# Reshaping a nanobody against a DksA/TraR zinc finger protein

The target is a zinc finger DksA/TraR C4-type domain-containing protein from the Patescibacteria group.

Target sequence: METDKFKIKLEEEKARIESALSDIGERDPRNTENWDIKADDTSEVTFHDEVADRFEEMDERKATEFSLETELRAINDALTAIESGRYGQCQVCQKEIELDRLEANPSARTCKEHLDS

Starting nanobody, numbered sequentially along its chain: EVQLVESGGGLVQAGGSLRLFCAASGFRINVGTTAWLRQAPGKRREWVADIEILREAQYADSVKDRFTISRDNAKNTVSLQMNSLKPEDTAIYFCARSGSFFGARRGHSDSGYDYWGQGTQVTVSS

Predicted structure:
Amino acid sequence: METDKFKIKLEEEKARIESALSDIGERDPRNTENWDIKADDTSEVTFHDEVADRFEEMDERKATEFSLETELRAINDALTAIESGRYGQCQVCQKEIELDRLEANPSARTCKEHLDS
Amino acid sequence: EVQLVESGGGLVQAGGSLRLFCAASGFRINVGTTAWLRQAPGKRREWVADIEILREAQYADSVKDRFTISRDNAKNTVSLQMNSLKPEDTAIYFCARSGSFFGARRGHSDSGYDYWGQGTQVTVSS
Repeated sequence: METDKFKIKLEEEKARIESALSDIGERDPRNTENWDIKADDTSEVTFHDEVADRFEEMDERKATEFSLETELRAINDALTAIESGRYGQCQVCQKEIELDRLEANPSARTCKEHLDS
Repeated sequence: EVQLVESGGGLVQAGGSLRLFCAASGFRINVGTTAWLRQAPGKRREWVADIEILREAQYADSVKDRFTISRDNAKNTVSLQMNSLKPEDTAIYFCARSGSFFGARRGHSDSGYDYWGQGTQVTVSS
């Protein structure tokens, strides 16, 4: 399988994901500046609404980081598979992943029959 | 289990508005890419819009400036606000999802999406 176009797409998306993860880390609410500053700014808003919004934002951040890290791992695994000549094998059944699926999603780890595995 | 359920379809007059909803279960809607696609009678399914966290929402040229895709993380839903509807917008509208951020949306590749709803009918009368 010619993999040059897939490698280019994977490397481009890897850079985007790494940039997004770096941005999220700089805005971590557990940084003292983020938590301390917001506590000082909440004087006129109802306390329960403000607190609920902050917990939801933190929960979304963690889910987002997990999603990005999961995709980054899939990309790195795909790049490693390209280097070793094993790119495009379903991780469940070892059959070839459909070419149109790889063209749409170069980090795909399963064929269409094993989407839930 | 991952499920997508569309709602909000119906009959509307040309020039009118309609809002579609896609309720997700079994995954967080801010993970990966969620898209709307549509299939008019006798036509191939076409991409309409998508949303994910790495890029601005994207729209097909035919719906740009009339449709708005948005995400509600608390309700785990994606919605499509459709304004200035035309008879050409008549179609079954599908919600679809990929766990990746590669933008299967950059083409009409159904093979880039892992999960699909059953669709909701939108009919625009003249």

Every structure and binding effect here is a computer prediction, not a measurement.

## The loops along the target's helices

Q: What does Leu54Phe/Ser100Met/Ala104Ser do to the first parent, the starting nanobody?

A: It is predicted to be harmful, so the parent stays. In the parent, Leu54 of CDR2 rests against target Leu68, while in CDR3 Ser100 hydrogen-bonds to target Asn105 and Ala104 has no lasting contact. The mutant cannot be placed reliably on the target. Extra bulk or the loss of serine's hydroxyl might be responsible.

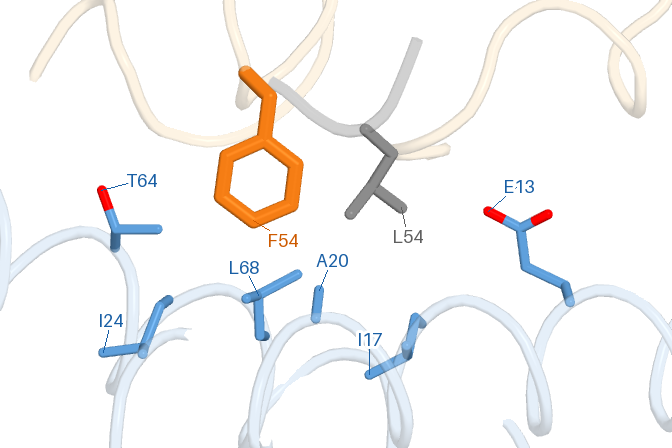
Leu54Phe overlaid on the parent's pose, with the old side chain gray, the new one orange, and target residues including Ala20 and Leu68 blue. In every panel, a dashed line is a polar contact in that particular model; a bond that most other predictions lack is treated as absent in the text.

Q: How does Val31Leu/Phe101Val/Ser111Asn fare?

A: This mutant is predicted to be helpful and becomes the parent. The pose shifts, and CDR1 residue 31 moves from target Ser67 to Ala63. In CDR3, the smaller Val101 keeps target Glu71 but leaves Leu68. Asn111 retains serine's contacts with target Asp100 and Arg101, trading a hydrogen bond to Lys112 for a backbone one to Arg101.

Elsewhere, binder Leu54 leaves target Leu68, and binder Arg55 loses both its salt bridge to target Glu13 and its closeness to Arg16. Target Arg16 now pairs with binder Glu52, while binder Phe102 gains packing on target Arg16 and Ile17. Better charge matching may contribute, though no single change can take the credit.

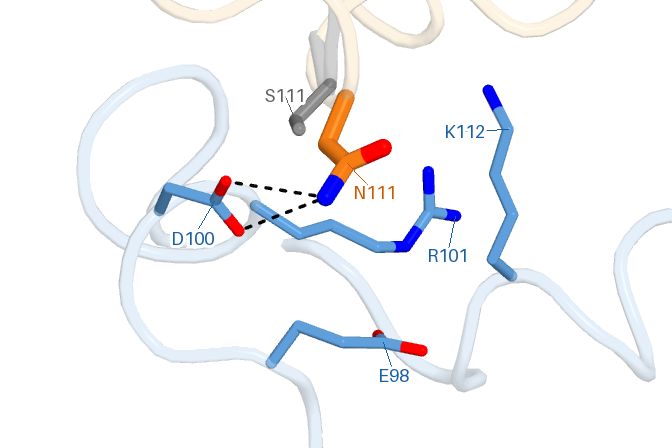
Ser111Asn beside target Asp100, Arg101 and Lys112.

Q: What follows from Asn30Phe/Arg105Gly?

A: The pair is predicted to be helpful, and both changes carry forward. In CDR1, Asn30 only grazes target Glu60, whereas Phe30 lies against Glu60 and Ala63. In CDR3, Gly105 removes a positive charge near target Arg16. Binder Leu31 also gains a backbone hydrogen bond to target Ser67, and binder Leu54 reaches target Ala20. Broader packing and less repulsion are both plausible reasons.

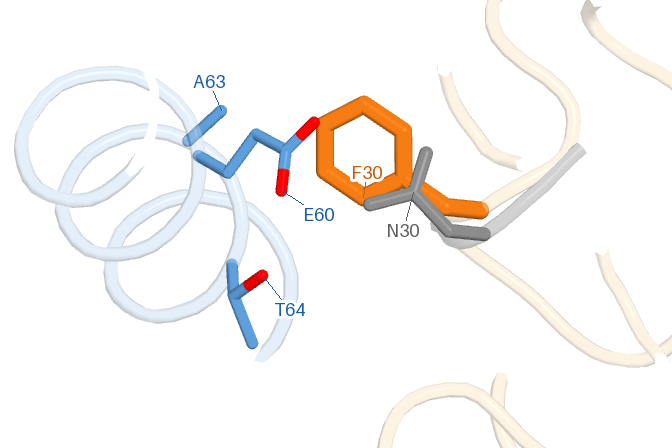
Asn30Phe with target Glu60, Ala63 and Thr64.

Q: And Thr34Met/Ala104Pro?

A: It is predicted to be very harmful and is dropped. Neither residue at CDR1 position 34 touches the target steadily. Binder Pro104 settles against the target's own Ala104, which the alanine only brushes, and binder Tyr115 adds packing on target Asp116. These contacts do not explain the decline.

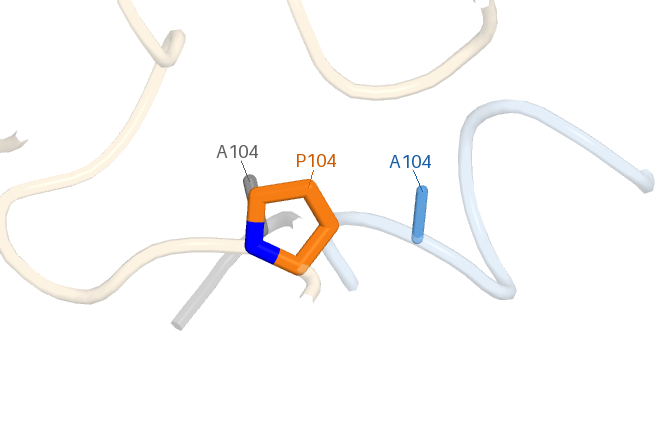
Binder Ala104Pro next to target Ala104.

Q: What happens with Glu56Lys/Val101Phe?

A: The parent stays, as this mutant is predicted to be strongly harmful. Reversing the charge at CDR2 position 56 removes a salt bridge to target Arg16. The nanobody adopts a different pose, with residue 101 leaving target Glu71 for Arg16, Ser19 and Ala20. The starting design accommodates Phe101 beside target Glu71, so the ring's size alone may not explain the move.

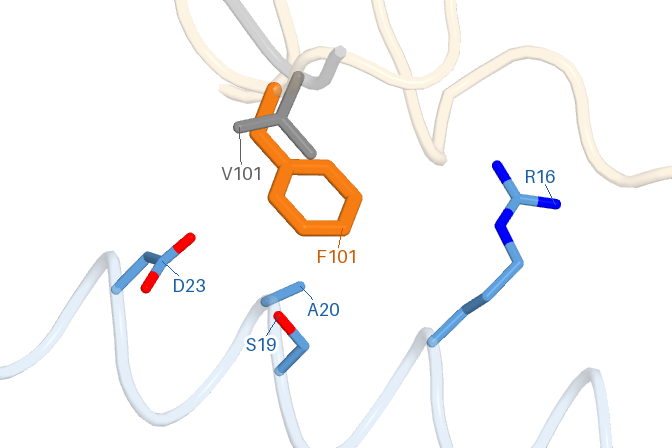
Val101Phe with target Arg16, Ser19 and Ala20, the parent overlaid on the new pose.

Q: How does the interface respond to Leu31Pro/Tyr115Asn?

A: These changes are predicted to be very harmful, and neither is kept. Pro31 touches target Ser67 and Leu68 but loses leucine's contact with Ala63 and its backbone hydrogen bond to Ser67, perhaps because proline lacks an amide hydrogen. In CDR3, the shorter Asn115 scarcely reaches target Asp116, tyrosine's hydrogen-bond partner. The pose shifts, bringing some new CDR2 contacts but separating binder Phe30, Ile53 and Glu56 from target Glu60, Leu68 and Arg16, respectively.

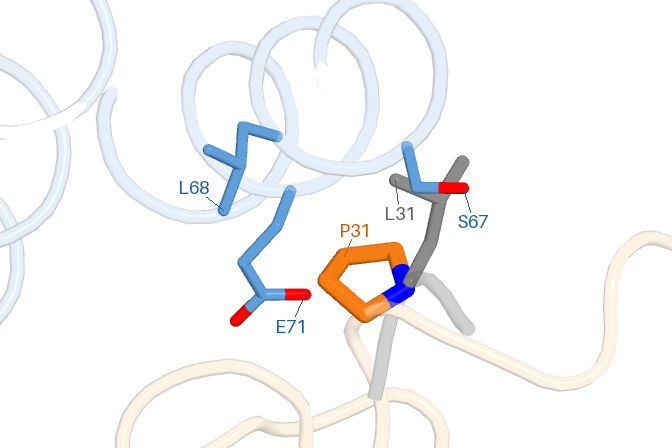
Leu31Pro with target Ser67, Leu68 and Glu71, the parent overlaid on the new pose.

## CDR3 and the patch around target Asp100

Q: What about Val101Ile/Asn111Ser?

A: It is predicted to be harmless, with no clear gain, so the parent remains. The larger Ile101 adds target Ser67 and Leu68 to valine's contact with Glu71. Ser111 holds on to target Asp100, bonding to its backbone, but gives up asparagine's links to target Arg101 and Lys112. The gain and loss may cancel.

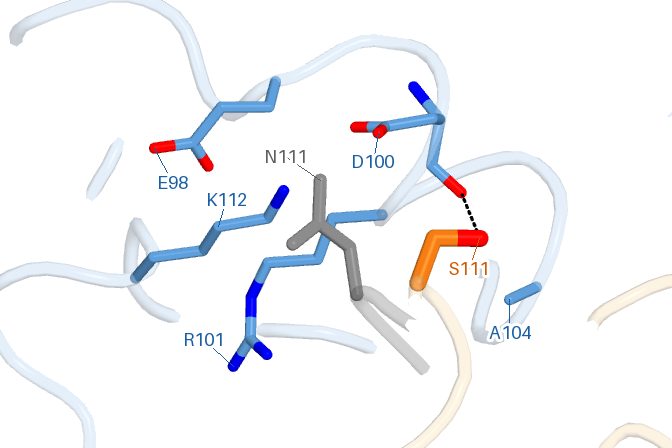
Asn111Ser among target Asp100, Arg101 and Lys112.

Q: Where does Gly112Trp/Tyr115Lys lead?

A: Predicted to be severely harmful, this mutant is discarded. The parent's Gly112 skims target Ala104, and its Tyr115 hydrogen-bonds to target Asp116. Lysine could in principle pair with that aspartate, but no dependable pose emerges. Tryptophan may lack room, or the tyrosine may be hard to replace.

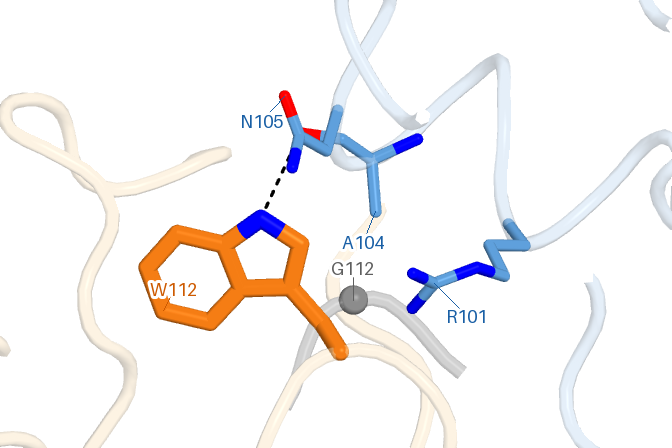
Gly112Trp with target Arg101, Ala104 and Asn105.

Q: What should we expect of Ala104Pro/Gly112Ala?

A: Together they are predicted to be helpful, giving a new parent. Binder Pro104 turns a glancing contact with target Ala104 into packing, and binder His108 joins it. Ala112 touches that residue as lightly as glycine does, while binder Asn111 loses its backbone bond to target Arg101. Both changes restrict backbone motion and might steady CDR3. Since proline is acceptable here, Thr34Met becomes the likelier problem in Thr34Met/Ala104Pro.

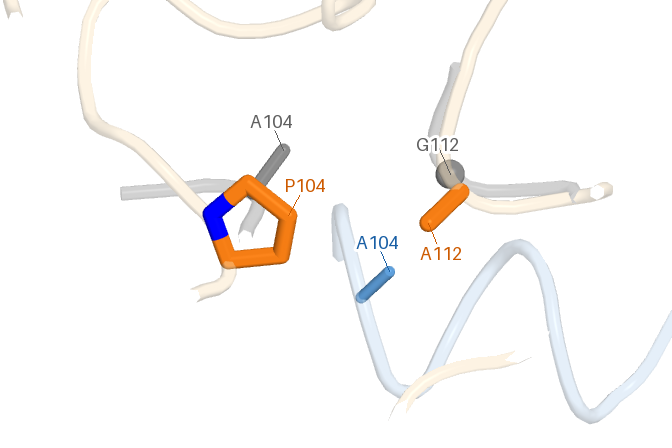
Binder Ala104Pro and Gly112Ala around target Ala104.

## CDR2 and target Arg16

Q: What does Ile29Val/Thr34Met/Glu56Arg bring?

A: The trio is predicted to be very harmful and is set aside. CDR1 positions 29 and 34 have no steady target contact before or after. Glu56 has none in this parent either, but Arg56 puts a positive charge near target Arg16. Binder Glu52 loses its salt bridge to that arginine, and binder His108 leaves target Ala104. Repulsion may be part of the cost.

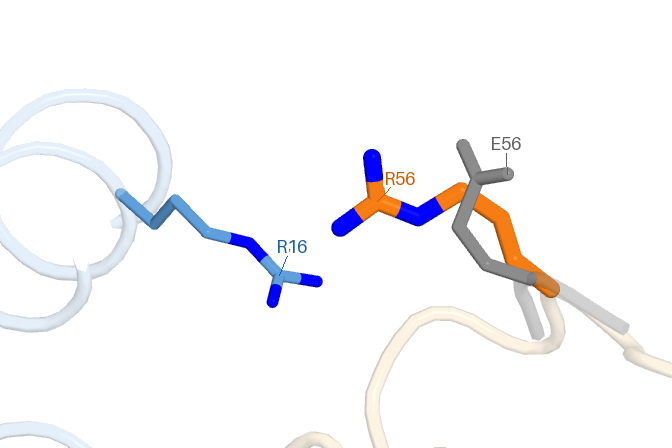
Glu56Arg near target Arg16.

Q: And with Thr34Met/Glu56Arg/Ser100Gly?

A: This too is predicted to be strongly harmful, leaving the parent in place. Arg56 again approaches target Arg16, and Met34 finds no partner. Gly100 keeps serine's faint contact with target Asn105 but not with Glu71. This time binder Glu52 keeps its salt bridge, so a large decline does not require losing it.

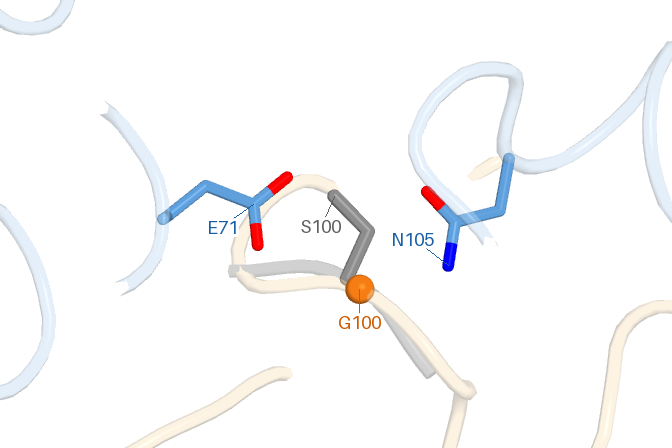
Ser100Gly with target Glu71 and Asn105.

## Contacts across the three loops

Q: How does Asn111Trp/Tyr115Ile compare with the parent?

A: It is predicted to be very harmful and goes no further. Trp111 spreads over target Asp100, Arg101 and Lys112 without asparagine's hydrogen bond to Asp100. Ile115 has no hydroxyl and loses target Asp116. Despite gains such as a salt bridge from binder Arg28 to target Glu60, binder Leu31 leaves target Ser67 and binder Ile53 leaves target Thr64. Packing seems a poor substitute for hydrogen bonds on this charged patch.

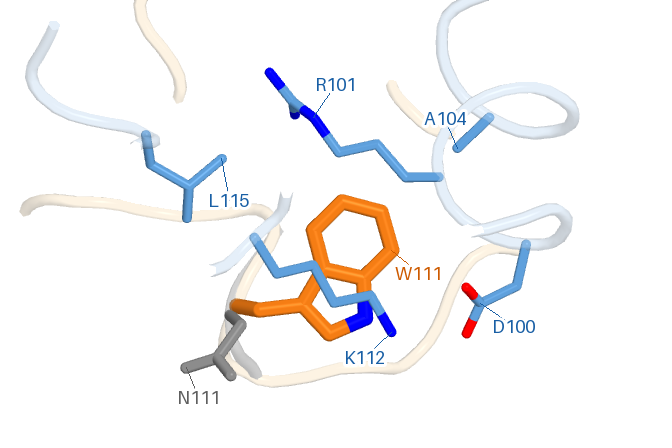
Asn111Trp with target Asp100, Arg101 and Lys112, the parent overlaid on the new pose.

Q: What is the effect of Glu52His/Leu54Ile/Ser100Gly?

A: The combination is predicted to be strongly harmful, so it is not kept. His52, lacking glutamate's negative charge, loses the salt bridge to target Arg16. Ile54 keeps target Ala20 and adds Leu68, while Gly100 only grazes target Asn105. Backbone bonds from binder Leu31 and Gly99 to target Ser67 and Asn105 also vanish. The polar losses probably outweigh the added packing.

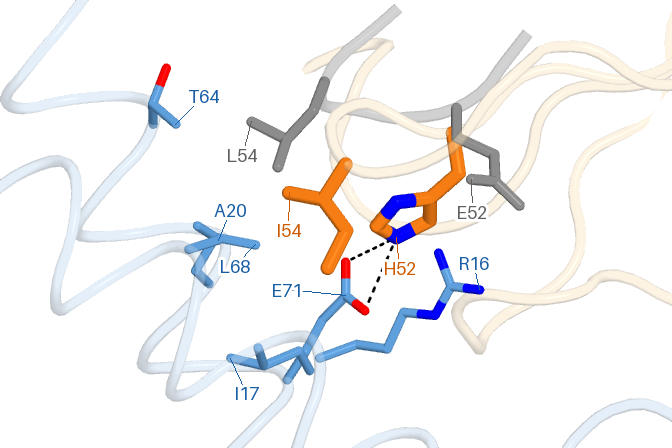
Leu54Ile and Glu52His with target residues including Arg16, Ala20 and Leu68.

Q: How about Phe30Leu/Leu54Val/Tyr115Lys?

A: This mutant is predicted to be very harmful, and the parent stands. It shrinks the side chains resting on target Glu60, Ala63 and Ala20 and replaces the hydrogen-bond partner of target Asp116. Without a trustworthy pose, we cannot say which contacts survive.

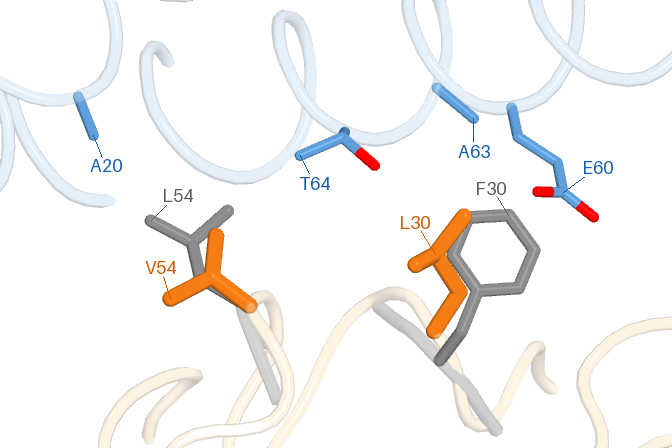
Leu54Val and Phe30Leu overlaid on the parent's pose, with target Ala20, Glu60, Ala63 and Thr64.

Q: What does Thr34Met/Glu56Arg do without a third change?

A: The pair is predicted to be severely harmful and is rejected. Neither parent residue has a steady target contact, yet the mutant finds no reliable placement. Arg56 might be repelled by target Arg16, and Met34 might disturb the nanobody's own loop packing, but their shares cannot be separated.

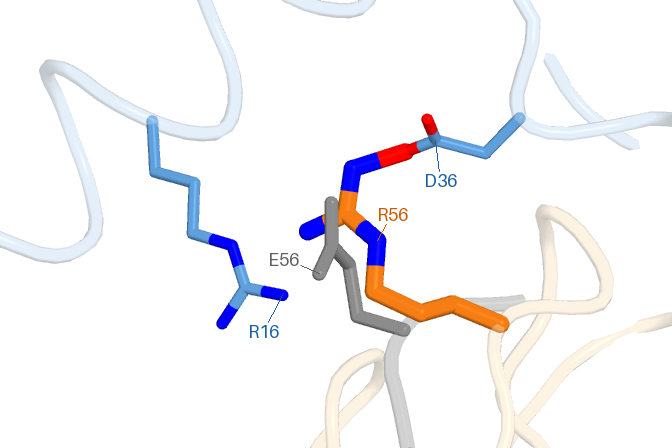
Glu56Arg with target Arg16 and Asp36.

## What this target wants from a binder

The best design carries Asn30Phe/Val31Leu/Phe101Val/Ala104Pro/Arg105Gly/Ser111Asn/Gly112Ala. It is predicted to be far better than the start, with a confidently modelled interface.

Its sequence: EVQLVESGGGLVQAGGSLRLFCAASGFRIFLGTTAWLRQAPGKRREWVADIEILREAQYADSVKDRFTISRDNAKNTVSLQMNSLKPEDTAIYFCARSGSVFGPGRGHSDNAYDYWGQGTQVTVSS

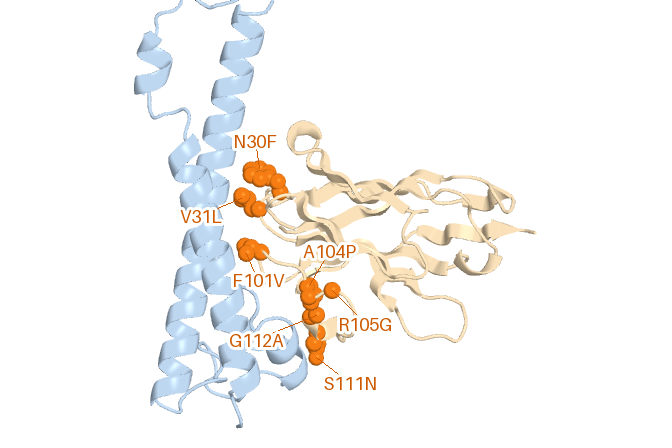
The whole complex, with the target pale blue, the binder pale orange, and side chains that differ from the start as orange spheres.

Along the target's helices, the predictions favor hydrophobic binder side chains. Phe30 and Leu31 cover target Glu60, Ala63 and Ser67. Ile53 and Leu54 meet target Thr64, Leu68 and Ala20. Val101 rests on target Glu71, and binder Phe102 on target Glu13, Arg16 and Ile17.

For the target's charges, they also favor polar partners: binder Glu52 for Arg16, Asn73 for Glu60, Ser109 and Asn111 for Asp100, Asp114 for Arg101, and Tyr115 for Asp116. Near target Ala104, they prefer binder Pro104 together with a small Ala112.

The predictions disfavor positive charge near target Arg16 and, in the binder, Pro31, Met34, tryptophan at 111 or 112, and replacing Glu52 or Tyr115. Every mutant combines changes, so each preference for an individual residue remains an inference.